Computed interface changes in a 70-residue minibinder against a CDI immunity protein domain

The target is a CDI immunity protein domain-containing protein from Thalassospira, and the sequence shown may be one domain of it. Proteins of this class protect bacteria from the toxins of contact-dependent growth inhibition systems. Structures and outcomes alike are computed here: they reflect how good each interface is predicted to be, and no experiment stands behind them.

Target sequence: MYPVEAFFNRLKHEQFMVALGNFSKGLGYNPEDMTCFFPVNTVEYEGGVEQDYKYIEFWEYSSNEEVRLGFDAFMEVLTRAAEKEMNENPDAREKIQSLVLQTRQYLEGV
Starting binder sequence: MSDFDKVKKKLPEARFILTLGLPEEEAKDLLEEVREYIKKNYGEKLTARAFPMGEKEGKPYYDLIVREKN

The starting design sits against the target with its second strand, flanked by strand 3, strand 1 and helix 2. In strand 2, the backbones of the binder's Ala50 and Pro52 hydrogen-bond with those of the target's Val43 and Gly28. Around this, binder Arg49, Phe51 and Ile65 lie on target Phe37, Met53 reaches target Gly28 and Tyr29, and Tyr62 covers target Val43. Charged pairs ring the site: binder Arg35 with target Glu44, Glu55 with Lys25, Arg49 with Glu57, and Arg67 with Glu57 and Glu66. Each candidate below is compared with the running best, which at first is this design.

Here valine in place of Pro52 is examined. Predicted binding to the target is diminished by it. In strand 2, Pro52 contacts target Leu27 and Asn41 and shares a backbone hydrogen bond with Gly28. With valine, the model settles on no reliable placement, so the new contacts cannot be read. Valine is also nonpolar, so the loss may reflect proline's particular shape rather than greasiness. The starting design remains the running best.

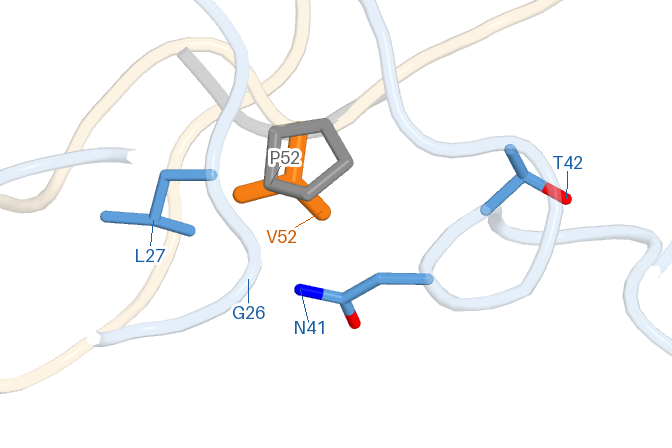
Valine in place of Pro52, near target Gly26, Leu27, Asn41 and Thr42; the old side chain is gray, the new one orange and the target's residues blue. Here and below, any dashes link polar atoms that lie close in one sampled model; only those that persist from model to model count as bonds in the text.

Here leucine in place of Tyr62 lowers predicted binding. Tyr62, in strand 3, lies against target Val43. Leucine makes only marginal contact there, and the backbone hydrogen bond from binder Ala50 to target Thr42 disappears as well. The likely reason is size: leucine is smaller than tyrosine and covers less of the valine. The change is not kept.

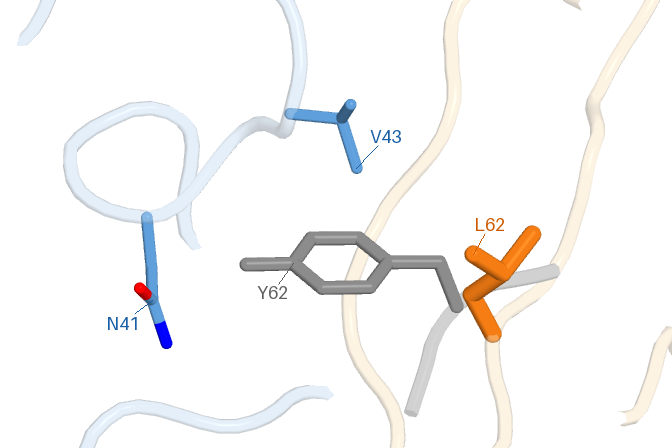
Leucine in place of Tyr62, with target Asn41 and Val43.

It is through methionine in place of Arg67 that the binder is modified, and its predicted affinity for the target falls sharply. Arg67, in strand 3, pairs with target Glu57 and Glu66 and lies along Trp59, despite having the like-charged Arg68 nearby. The methionine candidate has no dependable modelled pose. Methionine is long but uncharged, so it cannot answer the two glutamates, which probably accounts for much of the loss. The running best stands.

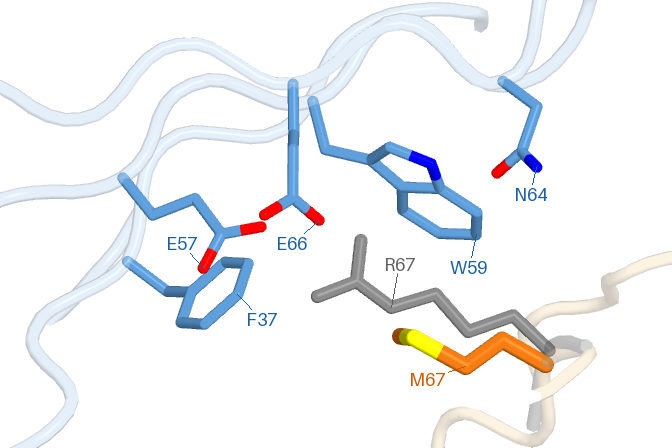
Methionine in place of Arg67, laid onto the earlier design's pose, with target Phe37, Glu57, Trp59, Asn64 and Glu66.

Assessed: alanine in place of Phe51; the binder is predicted to outperform the running best. Phe51 sits in strand 2 on target Phe37, and the much smaller alanine still touches that residue. Elsewhere, binder Ile17 gains contact with target Thr35 and Tyr61, and Asp63 gains a hydrogen bond to Asn30, while backbone hydrogen bonds from Arg15 and Ala50 are lost. A smaller side chain may let the surrounding residues settle closer. This candidate becomes the running best.

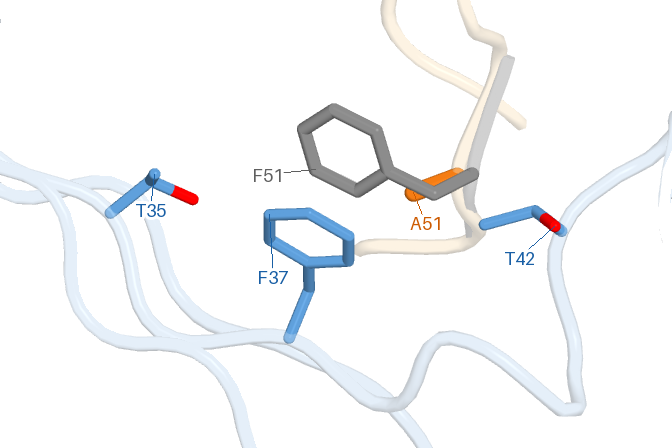
Alanine in place of Phe51, with target Thr35, Phe37 and Thr42.

Valine in place of Ala27 vs. the running best: predicted weaker. Ala27, in helix 2, only grazes target Val43, and the valine makes no lasting contact at all. Binder Ile17 loses target Thr35 and Tyr61, and Leu31 loses Val43; new contacts from Pro52 and Tyr62 to target Val40 do not make up for this. The added bulk may shift the helix slightly. Ala27 stays.

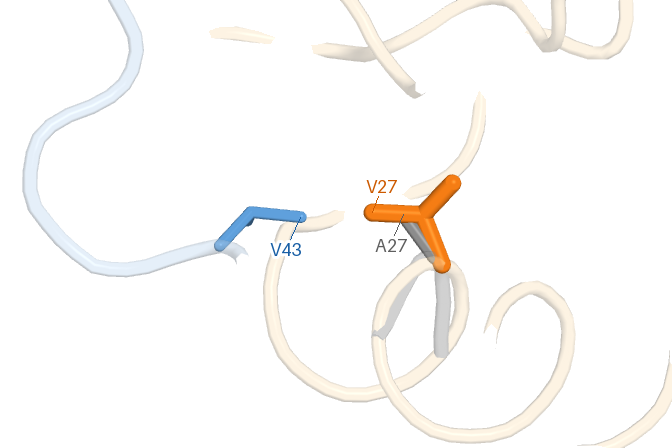
Valine in place of Ala27, with the old binder laid onto the new pose, near target Val43.

Now, when it comes to isoleucine in place of Val66, predicted binding to the target stays where it was. This strand 3 residue only skims target Trp59, before and after. One extra carbon on an already nonpolar side chain seems to matter little at so slight a contact. The running best is unchanged.

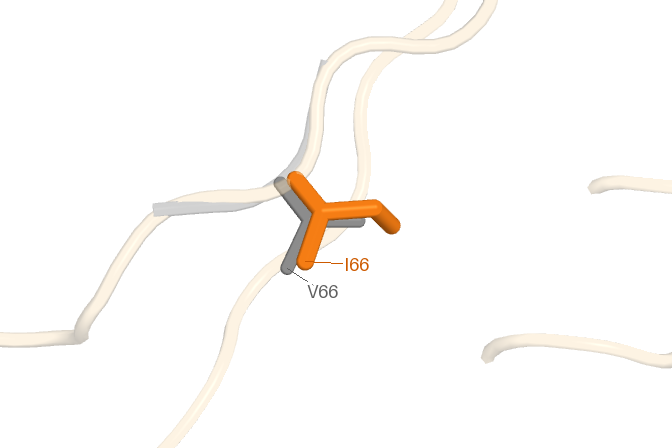
Isoleucine in place of Val66, where no target residue is close enough to be drawn.

Here lysine in place of Ala50 is examined. Predicted binding to the target is strongly diminished by it. Ala50, in strand 2, pairs backbone to backbone with target Val43 and rests its small side chain on the same residue. With lysine, the modelled placement is too uncertain to interpret. A long, charged side chain is a poor match for a nonpolar valine at close quarters, which may be what upsets the docking. Ala50 is retained.

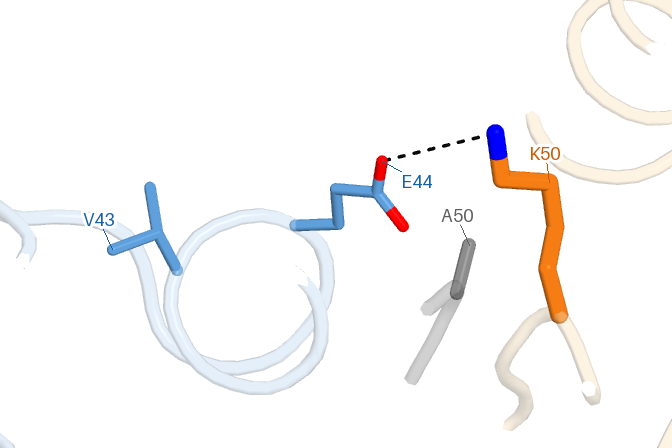
Lysine in place of Ala50, with target Val43 and Glu44.

Here alanine in place of Met53 lowers predicted binding by a wide margin. Met53, in strand 2, hydrogen-bonds through its backbone to target Asn22, while its side chain covers Gly28, Tyr29, Asn30 and Phe37. The alanine candidate yields no trustworthy pose. Alanine is too short to span that group of residues, a plausible cause of the loss. Met53 stays in the running best.

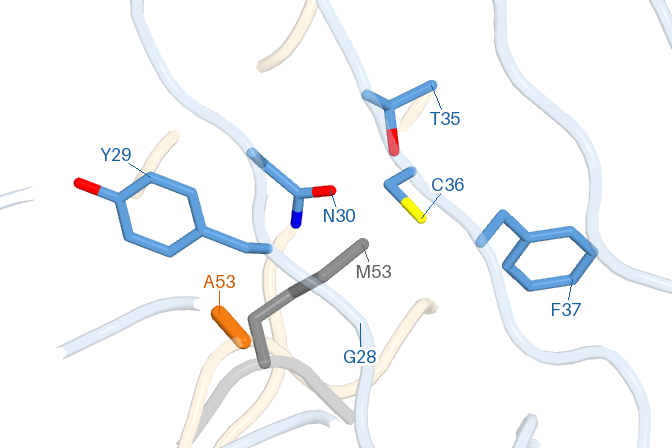
Alanine in place of Met53, with target Gly28, Tyr29, Asn30, Thr35, Cys36 and Phe37.

It is through threonine in place of Met53 that the binder is modified, and its predicted affinity for the target falls. The backbone hydrogen bond to target Asn22 survives, as does contact with Gly28, but Tyr29, Asn30 and Phe37 are no longer covered. Threonine is shorter and more polar than methionine, so the lost reach is the likely explanation. The change is dropped.

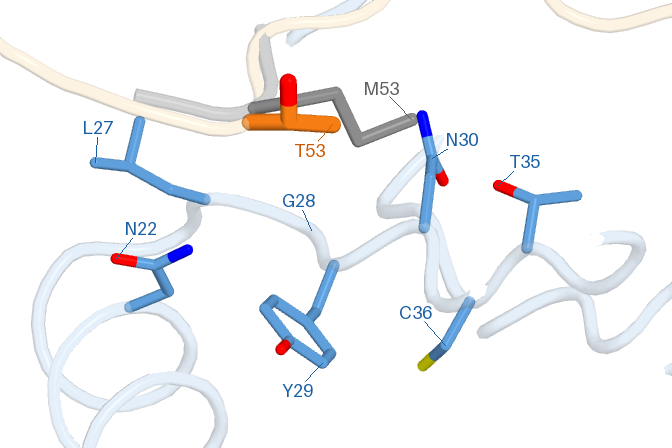
Threonine in place of Met53, with target Asn22, Leu27, Gly28, Tyr29, Asn30, Thr35 and Cys36.

Assessed: serine in place of Ala48; the binder is predicted to perform like the running best. Residue 48 lies in strand 2 but has no lasting contact with the target as either alanine or serine. A small hydroxyl added away from the interface would be expected to change little. The running best carries on as it was.

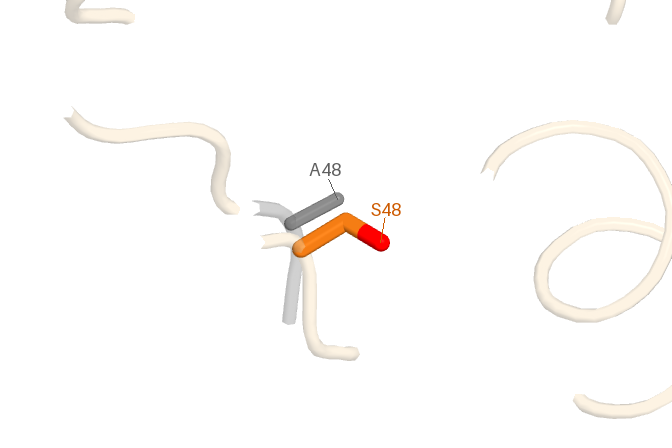
Serine in place of Ala48, where no target residue is close enough to be drawn.

Glutamine in place of Arg49 vs. the running best: predicted equivalent. Arg49, in strand 2, lies on target Phe37 and forms a salt bridge with Glu57. The uncharged glutamine gives up the salt bridge but keeps Phe37. The charge pair therefore seems to contribute little here, perhaps because binder Arg67 also engages Glu57. Arg49 stays in place.

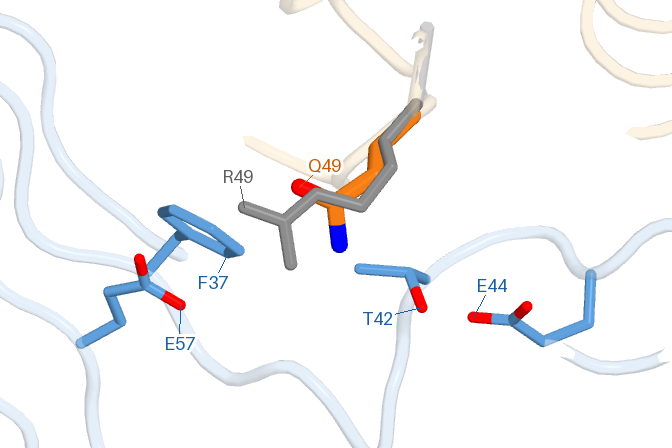
Glutamine in place of Arg49, with target Phe37, Thr42, Glu44 and Glu57.

Now, when it comes to lysine in place of Met53, predicted binding to the target gets much worse. Methionine's contacts with target Gly28, Tyr29, Asn30 and Phe37 have no readable replacement, since the model cannot place this candidate with any certainty. Lysine is long enough to reach but carries a charge, which suggests that length without a nonpolar character is not enough. Met53 is kept.

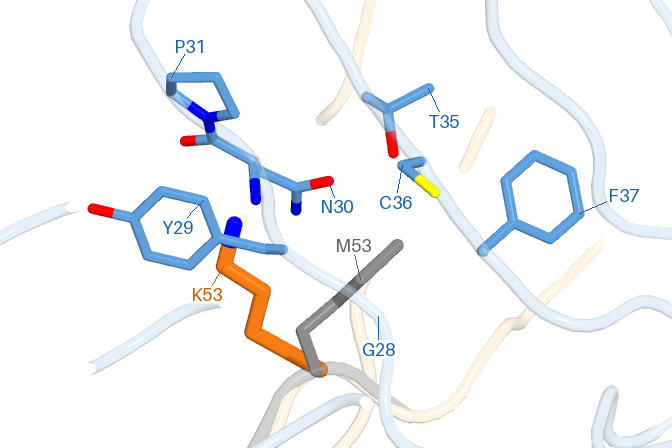
Lysine in place of Met53, laid onto the earlier design's pose, with target Gly28, Tyr29, Asn30, Pro31, Thr35, Cys36 and Phe37.

Here phenylalanine in place of Arg49 is examined. Predicted binding to the target is enhanced by it. The salt bridge with target Glu57 goes, but the new ring keeps Phe37 and adds Thr42 and Tyr45. Nearby, binder Arg67 gains a salt bridge with Glu46 and Arg35 a hydrogen bond to the backbone of Glu44, while Lys28 loses Val43. An aromatic side chain probably suits target Phe37 and Tyr45 better than a charged one. This candidate is the new running best.

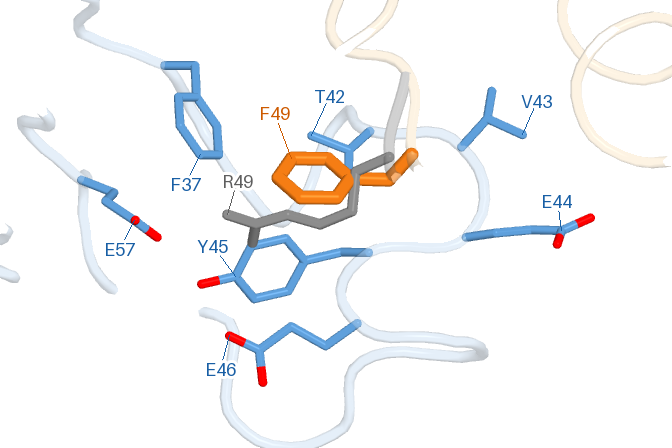
Phenylalanine in place of Arg49, with target Phe37, Thr42, Val43, Glu44, Tyr45, Glu46 and Glu57.

Here lysine in place of Ala51 lowers predicted binding severely. The alanine touches target Phe37. Lysine keeps that contact and adds more: Asn41, and hydrogen bonds to the backbone of Phe38 and to target Tyr53. Yet binder Arg35 loses its contact and salt bridge with target Glu44, and Phe49 loses Thr42. The bulk and charge of lysine may disturb its neighbors by more than its own contacts repay. Ala51 is retained.

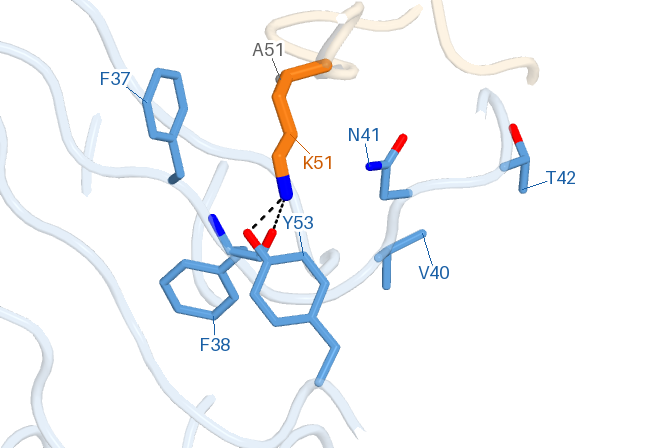
Lysine in place of Ala51, with target Phe37, Phe38, Val40, Asn41, Thr42 and Tyr53.

It is through serine in place of Asp63 that the binder is modified, and its predicted affinity for the target falls steeply. Asp63, in strand 3, hydrogen-bonds to target Asn30; serine makes no lasting contact. New contacts from binder Lys28 to Val43 and from Arg67 to Tyr45 do not compensate. Serine is polar but shorter and uncharged, so it probably cannot replace the aspartate's link to Asn30. The running best keeps Asp63.

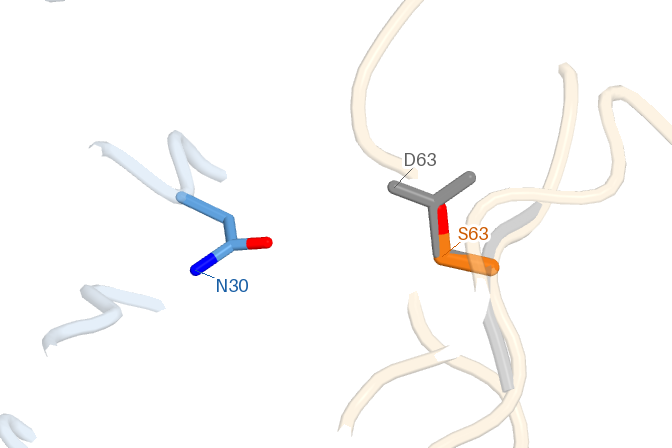
Serine in place of Asp63, with target Asn30.

Assessed: alanine in place of Met53, now alongside Ala51 and Phe49; the binder is predicted to underperform the running best. This time the pose is readable. The backbone hydrogen bond to target Asn22 persists, but every side-chain contact with Gly28, Tyr29, Asn30 and Phe37 is gone. The backbone link alone seems insufficient without methionine's bulk. Met53 remains.

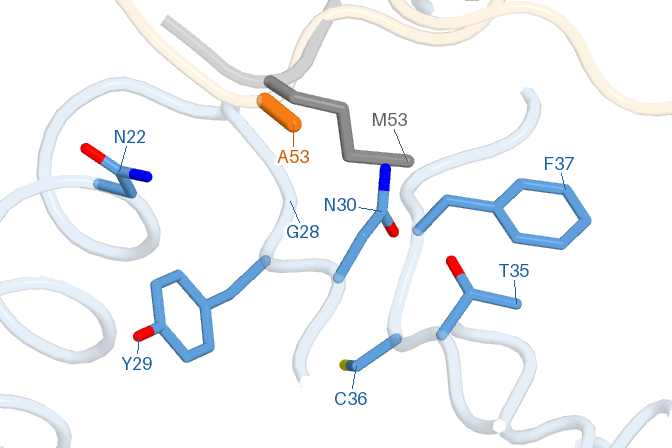
Alanine in place of Met53 in the updated design, with target Asn22, Gly28, Tyr29, Asn30, Thr35, Cys36 and Phe37.

Valine in place of Ile17 vs. the running best: predicted stronger. Ile17, in strand 1, touches target Asn30, Thr35, Trp59 and Tyr61. Valine keeps only Thr35 and Tyr61, and binder Met53 loses Phe37. The contacts thus shrink and do not explain the gain; a slightly smaller nonpolar side chain may simply fit with less crowding. The change is carried forward as the new running best.

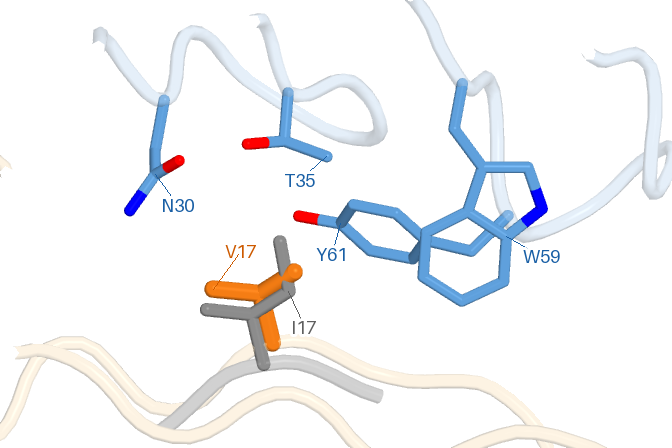
Valine in place of Ile17, with target Asn30, Thr35, Trp59 and Tyr61.

Now, when it comes to alanine in place of Met53 with Val17 present, predicted binding to the target gets worse. The backbone hydrogen bond to target Asn22 again holds, while contacts with Gly28, Tyr29 and Asn30 are lost. Binder Val17 picks up Asn30, but that does not offset the loss. Alanine's short side chain again looks like the likely cause. Met53 is kept.

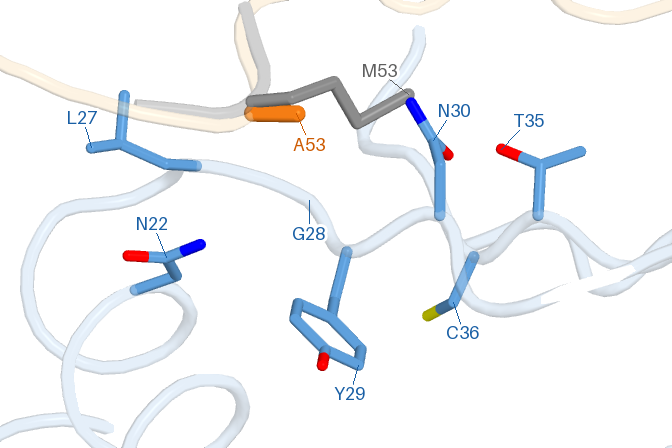
Alanine in place of Met53 beside Val17, with target Asn22, Leu27, Gly28, Tyr29, Asn30, Thr35 and Cys36.

Here serine in place of Gly54 is examined. Predicted binding to the target is unaffected by it. Residue 54, in strand 2, has only a fleeting contact with target Leu27 in either form. Binder Arg67 gains a salt bridge with Glu66, without any visible benefit. So small an addition at the margin would be expected to matter little. Gly54 stays.

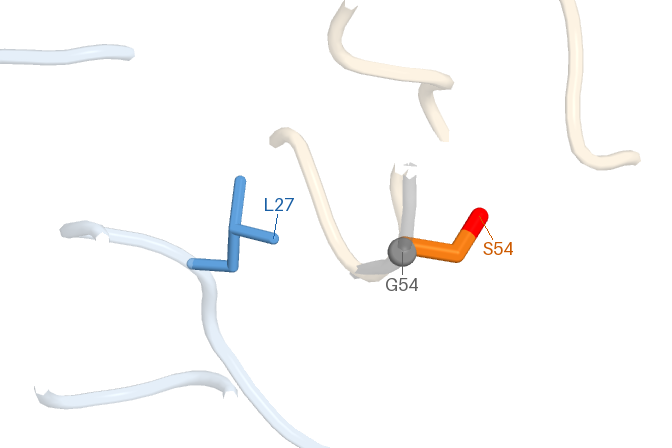
Serine in place of Gly54, with target Leu27.

The overall best is therefore the design carrying Ala51, Phe49 and Val17, predicted to be far better than the starting one.

Final binder sequence: MSDFDKVKKKLPEARFVLTLGLPEEEAKDLLEEVREYIKKNYGEKLTAFAAPMGEKEGKPYYDLIVREKN

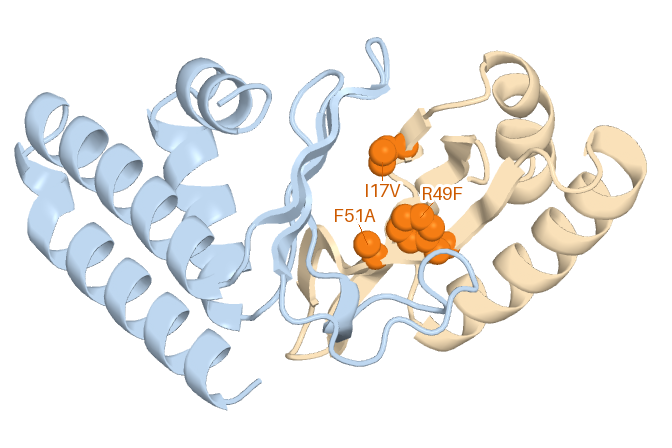
The whole final complex, with the target pale blue, the binder pale orange and the side chains that differ from the start shown as orange spheres.

What this target wants, as far as the predictions show, is a binder strand laid along its Gly28 and Val43 backbones, with side chains matched closely to each spot. At position 53 they favor a long, nonpolar side chain over target Gly28, Tyr29 and Asn30: alanine, threonine and lysine all fare worse than methionine. Position 49 favors an aromatic group near Phe37 and Tyr45, and the salt bridge to Glu57 appears dispensable there. Position 51 favors a small residue, with alanine ahead of both phenylalanine and lysine. Small also looks best at 50, where lysine is the only alternative tried, and at 27, where valine is. Position 17 favors valine over isoleucine, for reasons the contacts leave open.

Polar and charged groups earn their place where they have a partner. Arginine at 67, facing target glutamates, and aspartate at 63, facing Asn30, are both costly to replace in the one substitution tried at each. Proline at 52 and tyrosine at 62 are likewise favored over the single alternative tested. Positions 48, 54 and 66 tolerate the small changes made there, and so offer little leverage. Binder Arg15, Arg35 and Glu55 also make polar contacts in the final model, but no candidate changes them, so their individual worth is unknown.

The predictions advise against lysine on the strand 2 face at 50, 51 and 53, against shortening residue 53, and against judging a change by its number of contacts: lysine at 51 gains several and is predicted to bind far worse, while valine at 17 loses some and is predicted to bind better.